# Shaping a minibinder against an archaeal thioredoxin

The binder covers a patch of archaeal thioredoxin made mostly of loops, where a tryptophan, prolines and aliphatic side chains lie among charged residues and exposed backbone. Every structure and outcome here is computed, and none comes from a measurement.

Target sequence: MSSPEATSAPIHVESSDHLDELITDHEVVLVDYHAEWCGPCKMLEPTVEEIAEETDAVVAKVDIDELQELARSQQIRSVPTLQFYAHGEQLKEVIGVQSKEDLVDIIDAAA

Starting sequence of the 88-residue minibinder: GPLPEDVQEEIFEKTEELFDELFEKYEDLDTKILIAARSYFENYGMYDEEVFLEYLEELKSDPIFDEDEKEILEEFIEAFEELLEEYQ

Computed backbone of the complex, before any changes:
Amino acid sequence: MSSPEATSAPIHVESSDHLDELITDHEVVLVDYHAEWCGPCKMLEPTVEEIAEETDAVVAKVDIDELQELARSQQIRSVPTLQFYAHGEQLKEVIGVQSKEDLVDIIDAAA
Amino acid sequence: GPLPEDVQEEIFEKTEELFDELFEKYEDLDTKILIAARSYFENYGMYDEEVFLEYLEELKSDPIFDEDEKEILEEFIEAFEELLEEYQ
Repeated sequence: MSSPEATSAPIHVESSDHLDELITDHEVVLVDYHAEWCGPCKMLEPTVEEIAEETDAVVAKVDIDELQELARSQQIRSVPTLQFYAHGEQLKEVIGVQSKEDLVDIIDAAA
Repeated sequence: GPLPEDVQEEIFEKTEELFDELFEKYEDLDTKILIAARSYFENYGMYDEEVFLEYLEELKSDPIFDEDEKEILEEFIEAFEELLEEYQ
């Protein structure tokens, strides 16, 4: 498990329990649901890497093919889907490719 | 497309409803082909329906998806084409 403030790159989520721990242990978490076959997800990758590097948010990447039960339970019906958590609670969900500025604005409002 | 912006928005909303209906109808099956189709539609396809339909045909030939999934996608394609005809 990464500790708070230790992460400057997106974290690959290995399980539902892993995601729960990230959401619980960190003040602001951006969850990026993605898939290998998803072109728009590849377009978003540099943006979420910059967010992990430049903000205090932890970026958690969930591959929906690897974690199918988690994706189904979260009713992920398109990718990329971005979920923002603050203090363990989901604040917002946005669908599709987003600009870095829009994502940072959401993160800043959550902090 | 040359359609008015409010018509394009209506088509988008109805297409999203169609995706939701199929996800609910087939909730017990593997529906990643619908996720792929919806993801493309939401990011690229709403401005060029012909390109979107061509992408859907490519999904039907991709071996990552099974035959049940491809049949579900055909159901979507038929409904989407009927939706588009309402705005001819």

In the starting model, binder helix 2 lies across target Trp37 and the loop from Arg77 to Val79, while helix 1 meets Arg77. Each variant is built from the best design so far, called the reference, and compared with it. Substitutions always refer to the binder.

## 1. S39Y and Y44F

Does the S39Y, Y44F variant lose or gain affinity relative to the reference? It is predicted to lose a great deal.

In the reference, binder Ser39 on helix 2 hydrogen-bonds to the backbone of target Val79, and Tyr44, on the binder's strand, rests against target Pro40 and Met43. The variant cannot be placed reliably. A tyrosine may be too bulky for the serine's place, though the hydroxyl removed at position 44 could also matter.

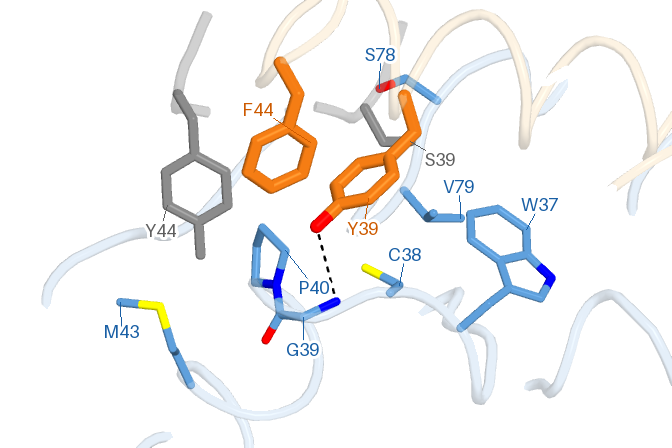
S39Y and Y44F near target Pro40, Met43 and Val79, with old side chains gray, new ones orange and target residues blue. In every panel, a dashed line is a polar contact in that particular model; only those that persist from model to model count as bonds in the text.

## 2. E24D and K32R

Would the E24D, K32R variant be preferred over the reference for engaging the target? Yes, it is predicted to bind better.

Binder Glu24 on helix 1 only grazes target Arg77, whereas the shorter Asp24 forms a salt bridge with it. On helix 2, Lys32 brushes target Trp37 and Asp65, whereas Arg32 forms a salt bridge with Asp65. The charges are unchanged, so the gain probably reflects better geometry in one or both pairs. Both substitutions are carried forward.

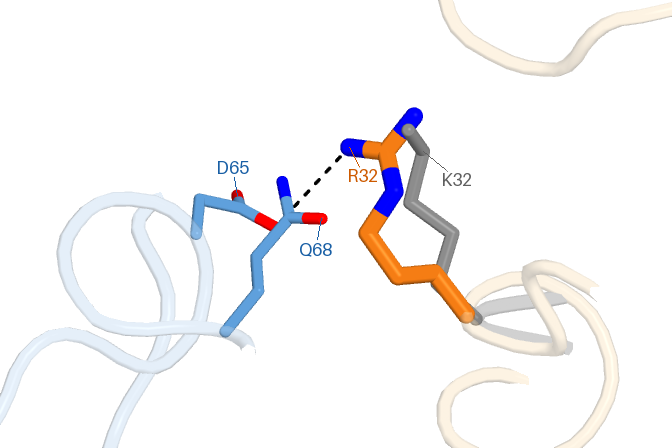
K32R beside target Asp65 and Gln68.

## 3. L29I, I35Q and A36L

True or false: L29I, I35Q and A36L would cost the binder some of its binding. True, and the predicted loss is large.

Binder Leu29 sits in a loop, just within reach of target Arg72. On helix 2, Ile35 nestles among target Trp37, Ile64, Arg77 and Ser78, and Ala36 lies against that tryptophan. No dependable pose emerges for the variant, but a polar glutamine in a partly hydrophobic niche is one plausible cause.

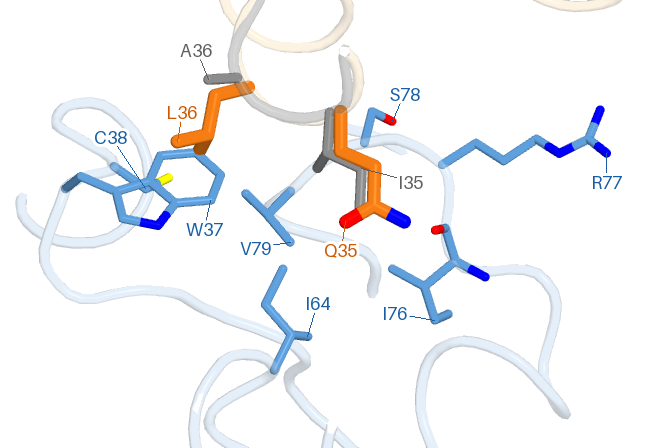
I35Q and A36L, laid onto the earlier design's pose, near target Trp37, Ile64 and Arg77.

## 4. F23Q, A36L and N43T

Could F23Q, A36L and N43T cost the binder some of its grip? Yes, the modelled grip loosens.

On helix 1, Gln23 keeps the phenylalanine's contact with target Arg77 and adds a hydrogen bond to its backbone. Binder Leu36 still touches target Trp37. On helix 2, Thr43 stays against target Pro40 but lacks the asparagine's hydrogen bond to the Val97 backbone, perhaps for want of reach. Binder Ile35 also loses target Ile64, and binder Arg38 approaches the like-charged Arg77, so no single cause stands out.

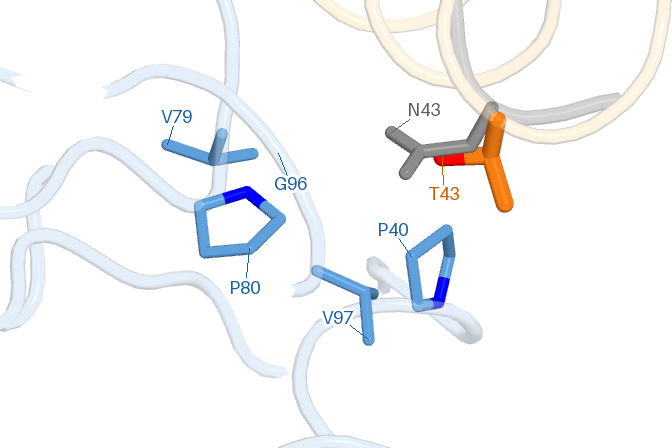
N43T near target Pro40, Val79 and Val97.

## 5. E27A and D28G

Does the E27A, D28G variant retain, exceed or fall short of the reference's binding? It roughly retains it in the prediction.

Both positions lie in a binder loop. Glu27 has a marginal contact with target Arg72 that alanine gives up, and position 28 has no lasting contact either way. These acidic side chains appear dispensable, and the reference stays as it is.

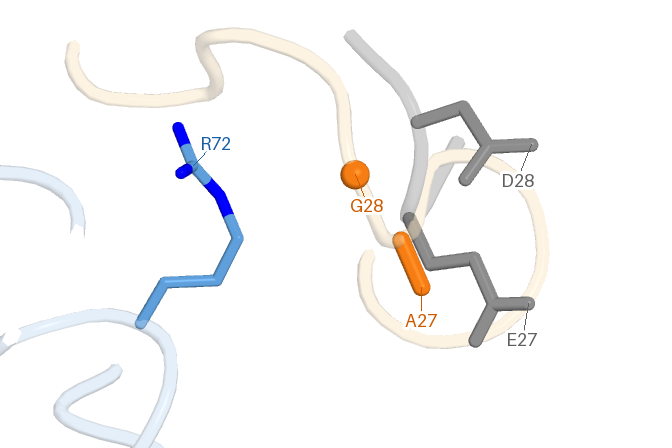
E27A and D28G near target Arg72.

## 6. I35F and S39I

Can you tell whether the I35F, S39I variant loses or gains affinity? Its predicted affinity falls sharply.

The variant has no trustworthy pose, leaving only chemistry to go on. Phenylalanine may overfill the space beside target Trp37, and isoleucine at position 39 adds bulk while lacking a hydroxyl to offer the backbone of target Val79.

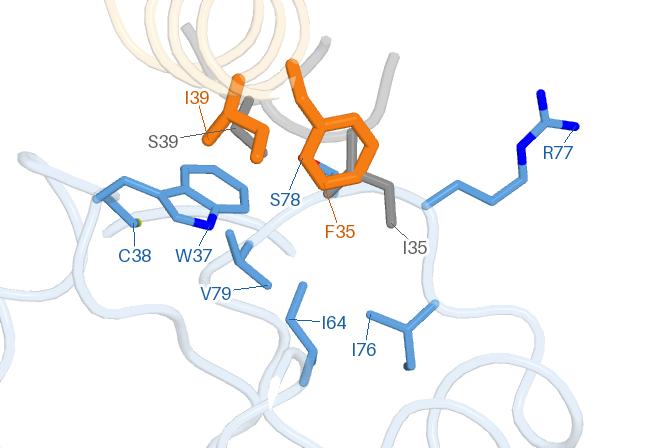
I35F and S39I near target Trp37, Ile64 and Val79.

## 7. D24S and I35V

Would the D24S, I35V variant be the better choice for engaging the target? No, the reference is expected to bind better.

Neutral Ser24 gives up the salt bridge to target Arg77. Val35, one carbon smaller than isoleucine, keeps target Trp37, Arg77 and Ser78 but misses Ile64. Binder Arg38 again nears Arg77. Poorer charge pairing and thinner packing may both contribute.

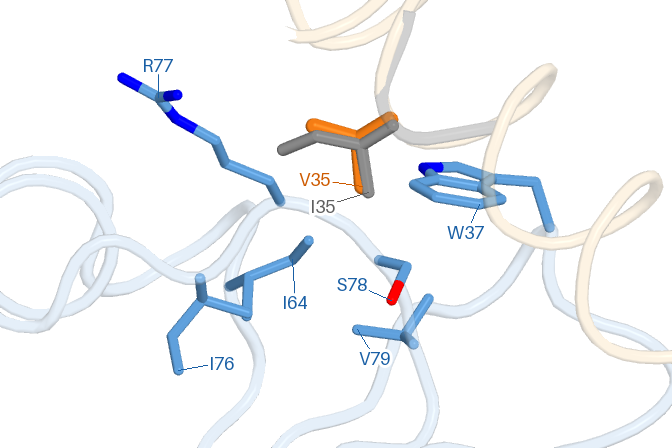
I35V among target Trp37, Ile64, Arg77 and Ser78.

## 8. F23S and I64D

True or false: F23S with I64D would weaken binding. True, binding is predicted to weaken.

Ser23 still touches target Arg77, but offers much less surface than an aromatic ring. The binder's own Ile64, in a loop, leans on target Trp37, a contact that aspartate does not keep. Reduced nonpolar cover is a likely explanation, and binder Arg38 also moves close to the positive Arg77.

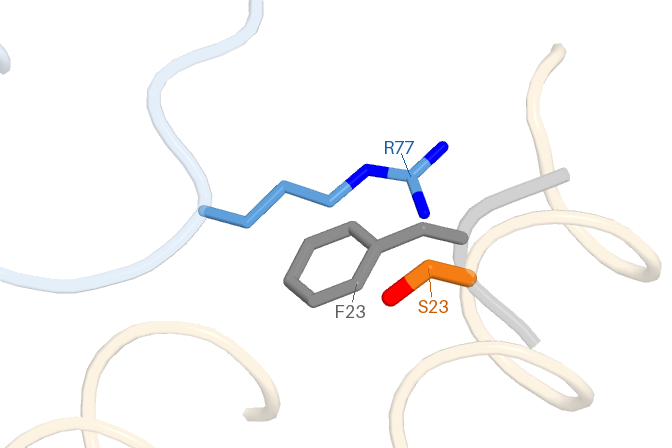
F23S beside target Arg77.

## 9. I35L and R38G

Could I35L and R38G loosen the binder's hold? Yes, the computed hold is weaker.

Leu35 touches the same target residues as isoleucine. On helix 2, Gly38 keeps little of the arginine's contact with target Ser78. Binder Glu42 trades its hydrogen bond to Ser78 for simple packing, while binder Ser39 gains contact with Trp37 and Ser78. Glycine's flexibility may also destabilize the helix.

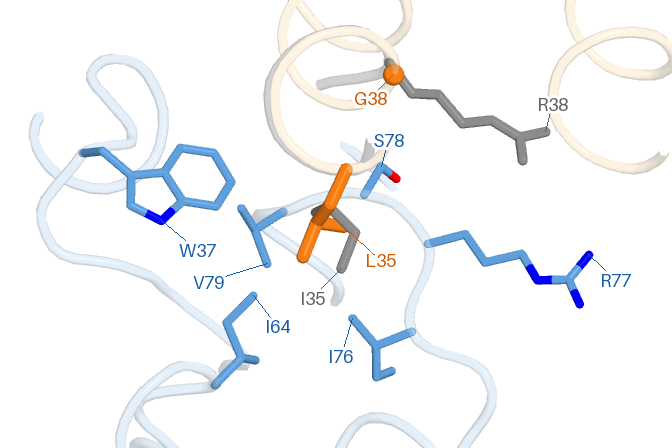
I35L and R38G near target Trp37, Arg77 and Ser78.

## 10. K14R, E16D and E42M

Does the K14R, E16D, E42M variant match, exceed or fall short of the reference? Its predicted binding exceeds it.

Positions 14 and 16 on helix 1 make no stable target contact before or after. On helix 2, Glu42 hydrogen-bonds to target Ser78, whereas Met42 reaches Ile95 on a target strand. Binder Ser39 also settles against Ser78, and binder Asn43 adds a hydrogen bond to the Val79 backbone. Pairing flexible, nonpolar methionine with isoleucine plausibly helps, although its effect is not isolated. All three substitutions join the reference.

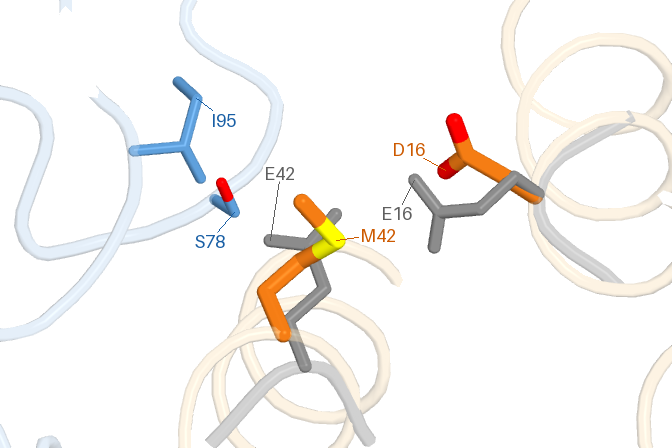
E42M and E16D, with target Ser78 and Ile95.

## 11. I35L and N43L

Does the I35L, N43L variant gain or lose affinity? It suffers a large predicted loss.

In the reference, binder Asn43 touches target Pro40 and hydrogen-bonds to the backbones of Val79 and Val97. A leucine side chain cannot make those bonds, and Leu35 changes the shape presented to target Trp37. Either could matter, but the variant's placement is too uncertain to show how.

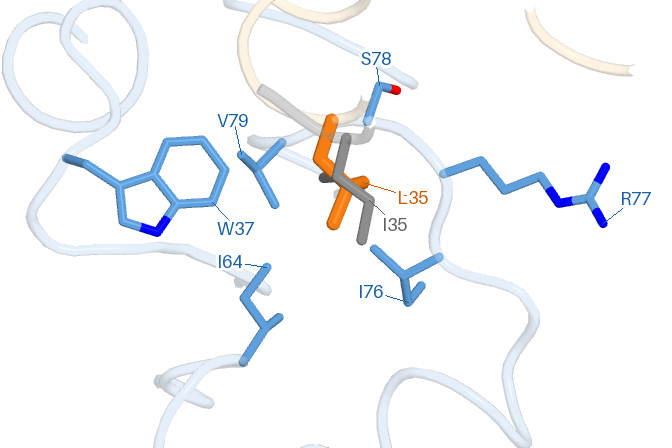
I35L near target Trp37, Ile64 and Ser78.

## 12. A36S and R38P

Would the A36S, R38P variant be preferred over the reference? No, the reference is predicted to bind far better.

Binder Ala36 lies against target Trp37, while binder Arg38 touches Arg77 and hydrogen-bonds to Ser78. The variant finds no convincing pose. Proline lacks the backbone NH that a helix relies on and may distort helix 2, while serine brings polarity to a nonpolar contact.

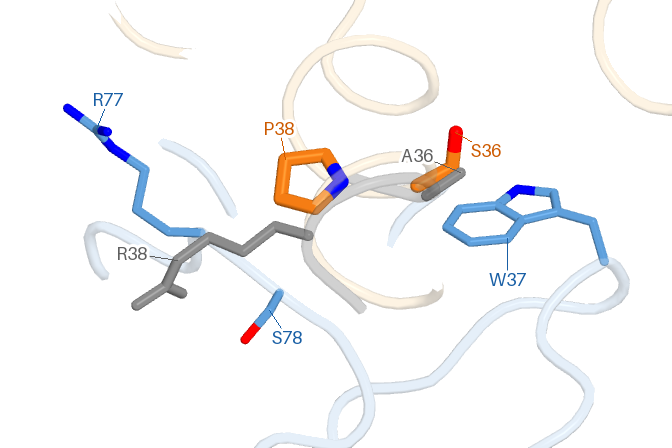
R38P and A36S near target Trp37, Arg77 and Ser78.

## 13. R38N and F65Y

True or false: R38N and F65Y would cost the binder some binding. False; it is predicted to gain.

Asn38 exchanges the arginine's contacts for a hydrogen bond to the backbone of target Arg77. Loop position 65 has no persistent target contact with either ring. Binder Ser39 gains target Trp37 and binder Met42 gains Ser78, but the Arg32 salt bridge to target Asp65 disappears, as do Ile35's contacts with target Ile64 and Ser78. A neutral amide may suit the surroundings of Arg77 well enough to outweigh those losses. Both substitutions are kept.

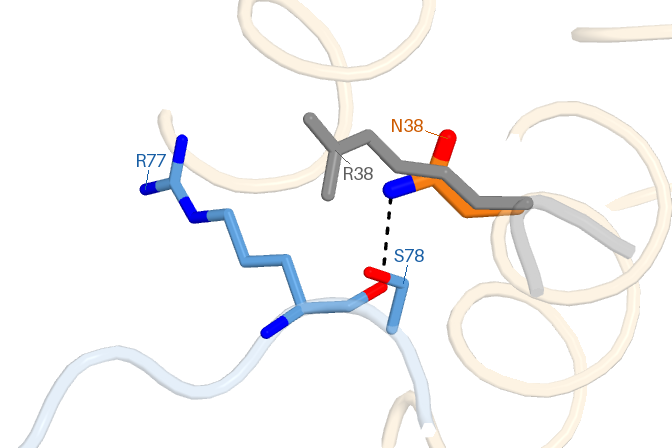
R38N beside target Arg77 and Ser78.

## 14. F23A and I35M

Could F23A and I35M cost the binder some of its grip? Yes, the modelled grip loosens greatly.

The contacts do not explain this. Ala23 still meets target Arg77, and Met35 keeps target Trp37 and Arg77 while adding Ile64. Binder Asn38 gains target Ser78, and binder Asn43 bonds to the Val97 backbone again. The missing ring or a poorer fit at position 35 may be responsible.

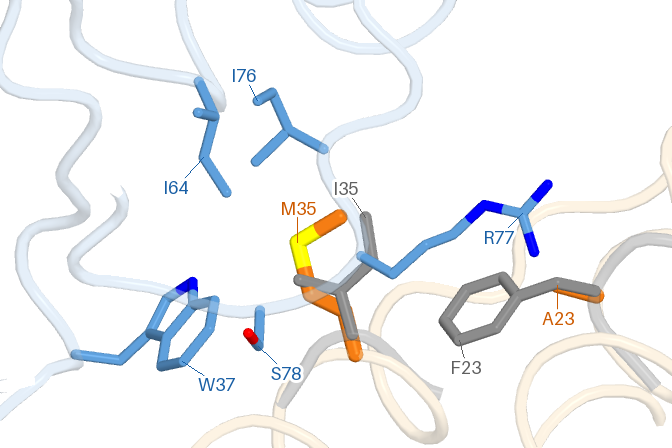
I35M and F23A near target Trp37, Ile64 and Arg77.

## 15. E17K and E74K

Does the E17K, E74K variant retain, exceed or fall short of the reference's binding? It is predicted to retain about the same binding.

Neither position 17 on helix 1 nor position 74 on helix 4 engages the target steadily with either side chain, which probably explains why reversing their charges matters little. The reference is unchanged.

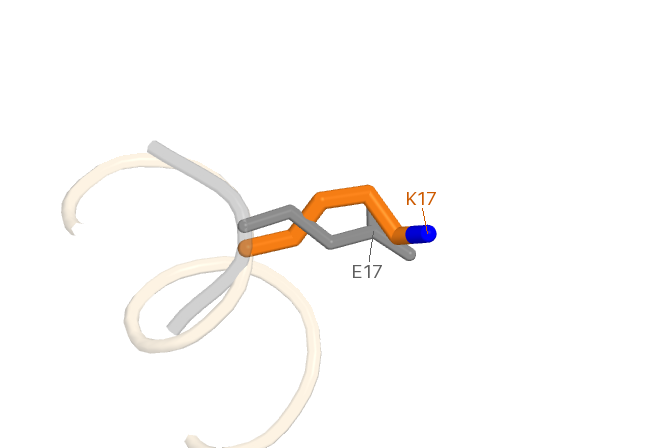
E17K, with no target residue close enough to draw.

## 16. A36F and N43H

Does the A36F, N43H variant lose or gain affinity? Its computed affinity drops steeply.

Phe36 still touches target Trp37. His43 keeps target Pro40 and the Val79 backbone bond, and adds Pro80 and Gly96. Binder Arg32 regains its salt bridge, but Ile35 exchanges target Trp37 for Ile64 and Ser78, and binder Met42 loses Ser78. The larger rings may shift helix 2, a reminder that added contacts need not mean a better fit.

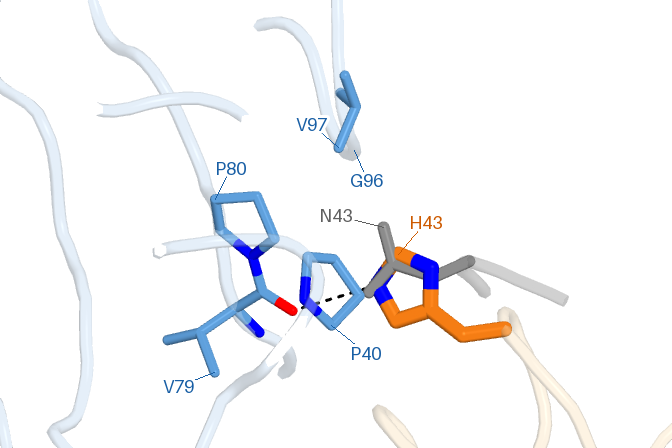
N43H near target Pro40, Val79, Pro80 and Gly96.

## What this target wants from a binder

The best design is variant 13, predicted to bind far better than the start. It carries K14R, E16D, E24D, K32R, R38N, E42M and F65Y.

Final sequence: GPLPEDVQEEIFERTDELFDELFDKYEDLDTRILIAANSYFMNYGMYDEEVFLEYLEELKSDPIYDEDEKEILEEFIEAFEELLEEYQ

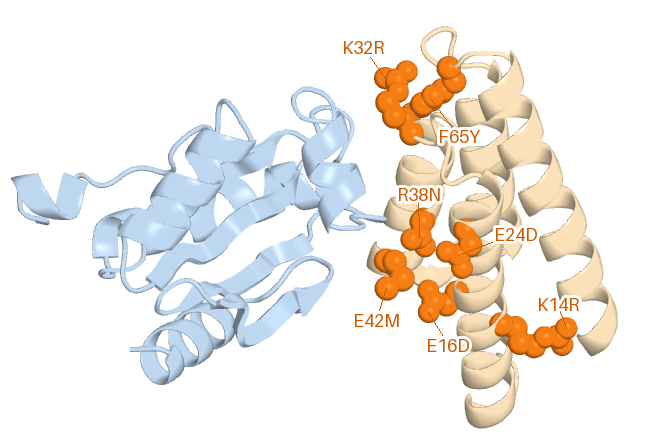
The final complex, with the target pale blue, the binder pale orange and side chains that differ from the start as orange spheres.

Every variant combines substitutions, so preferences at single positions are inferences. Around target Arg77, the predictions favor binder Asp20 and Asp24 for salt bridges, aromatic Phe23 for packing and neutral Asn38 for a backbone hydrogen bond. Target Arg72 is held by the backbone of binder residues 27 and 29.

For nonpolar contacts, they favor binder Ile35 and small Ala36 against target Trp37, Met42 against target Ile95, and Tyr44 against target Pro40. Compact, polar Ser39 and Asn43 suit the exposed backbone of target Val79.

The predictions argue against extra bulk at binder positions 36, 39 and 43, glycine or proline at 38, removing the ring at 23, and replacing Ile35, even with a close chemical relative.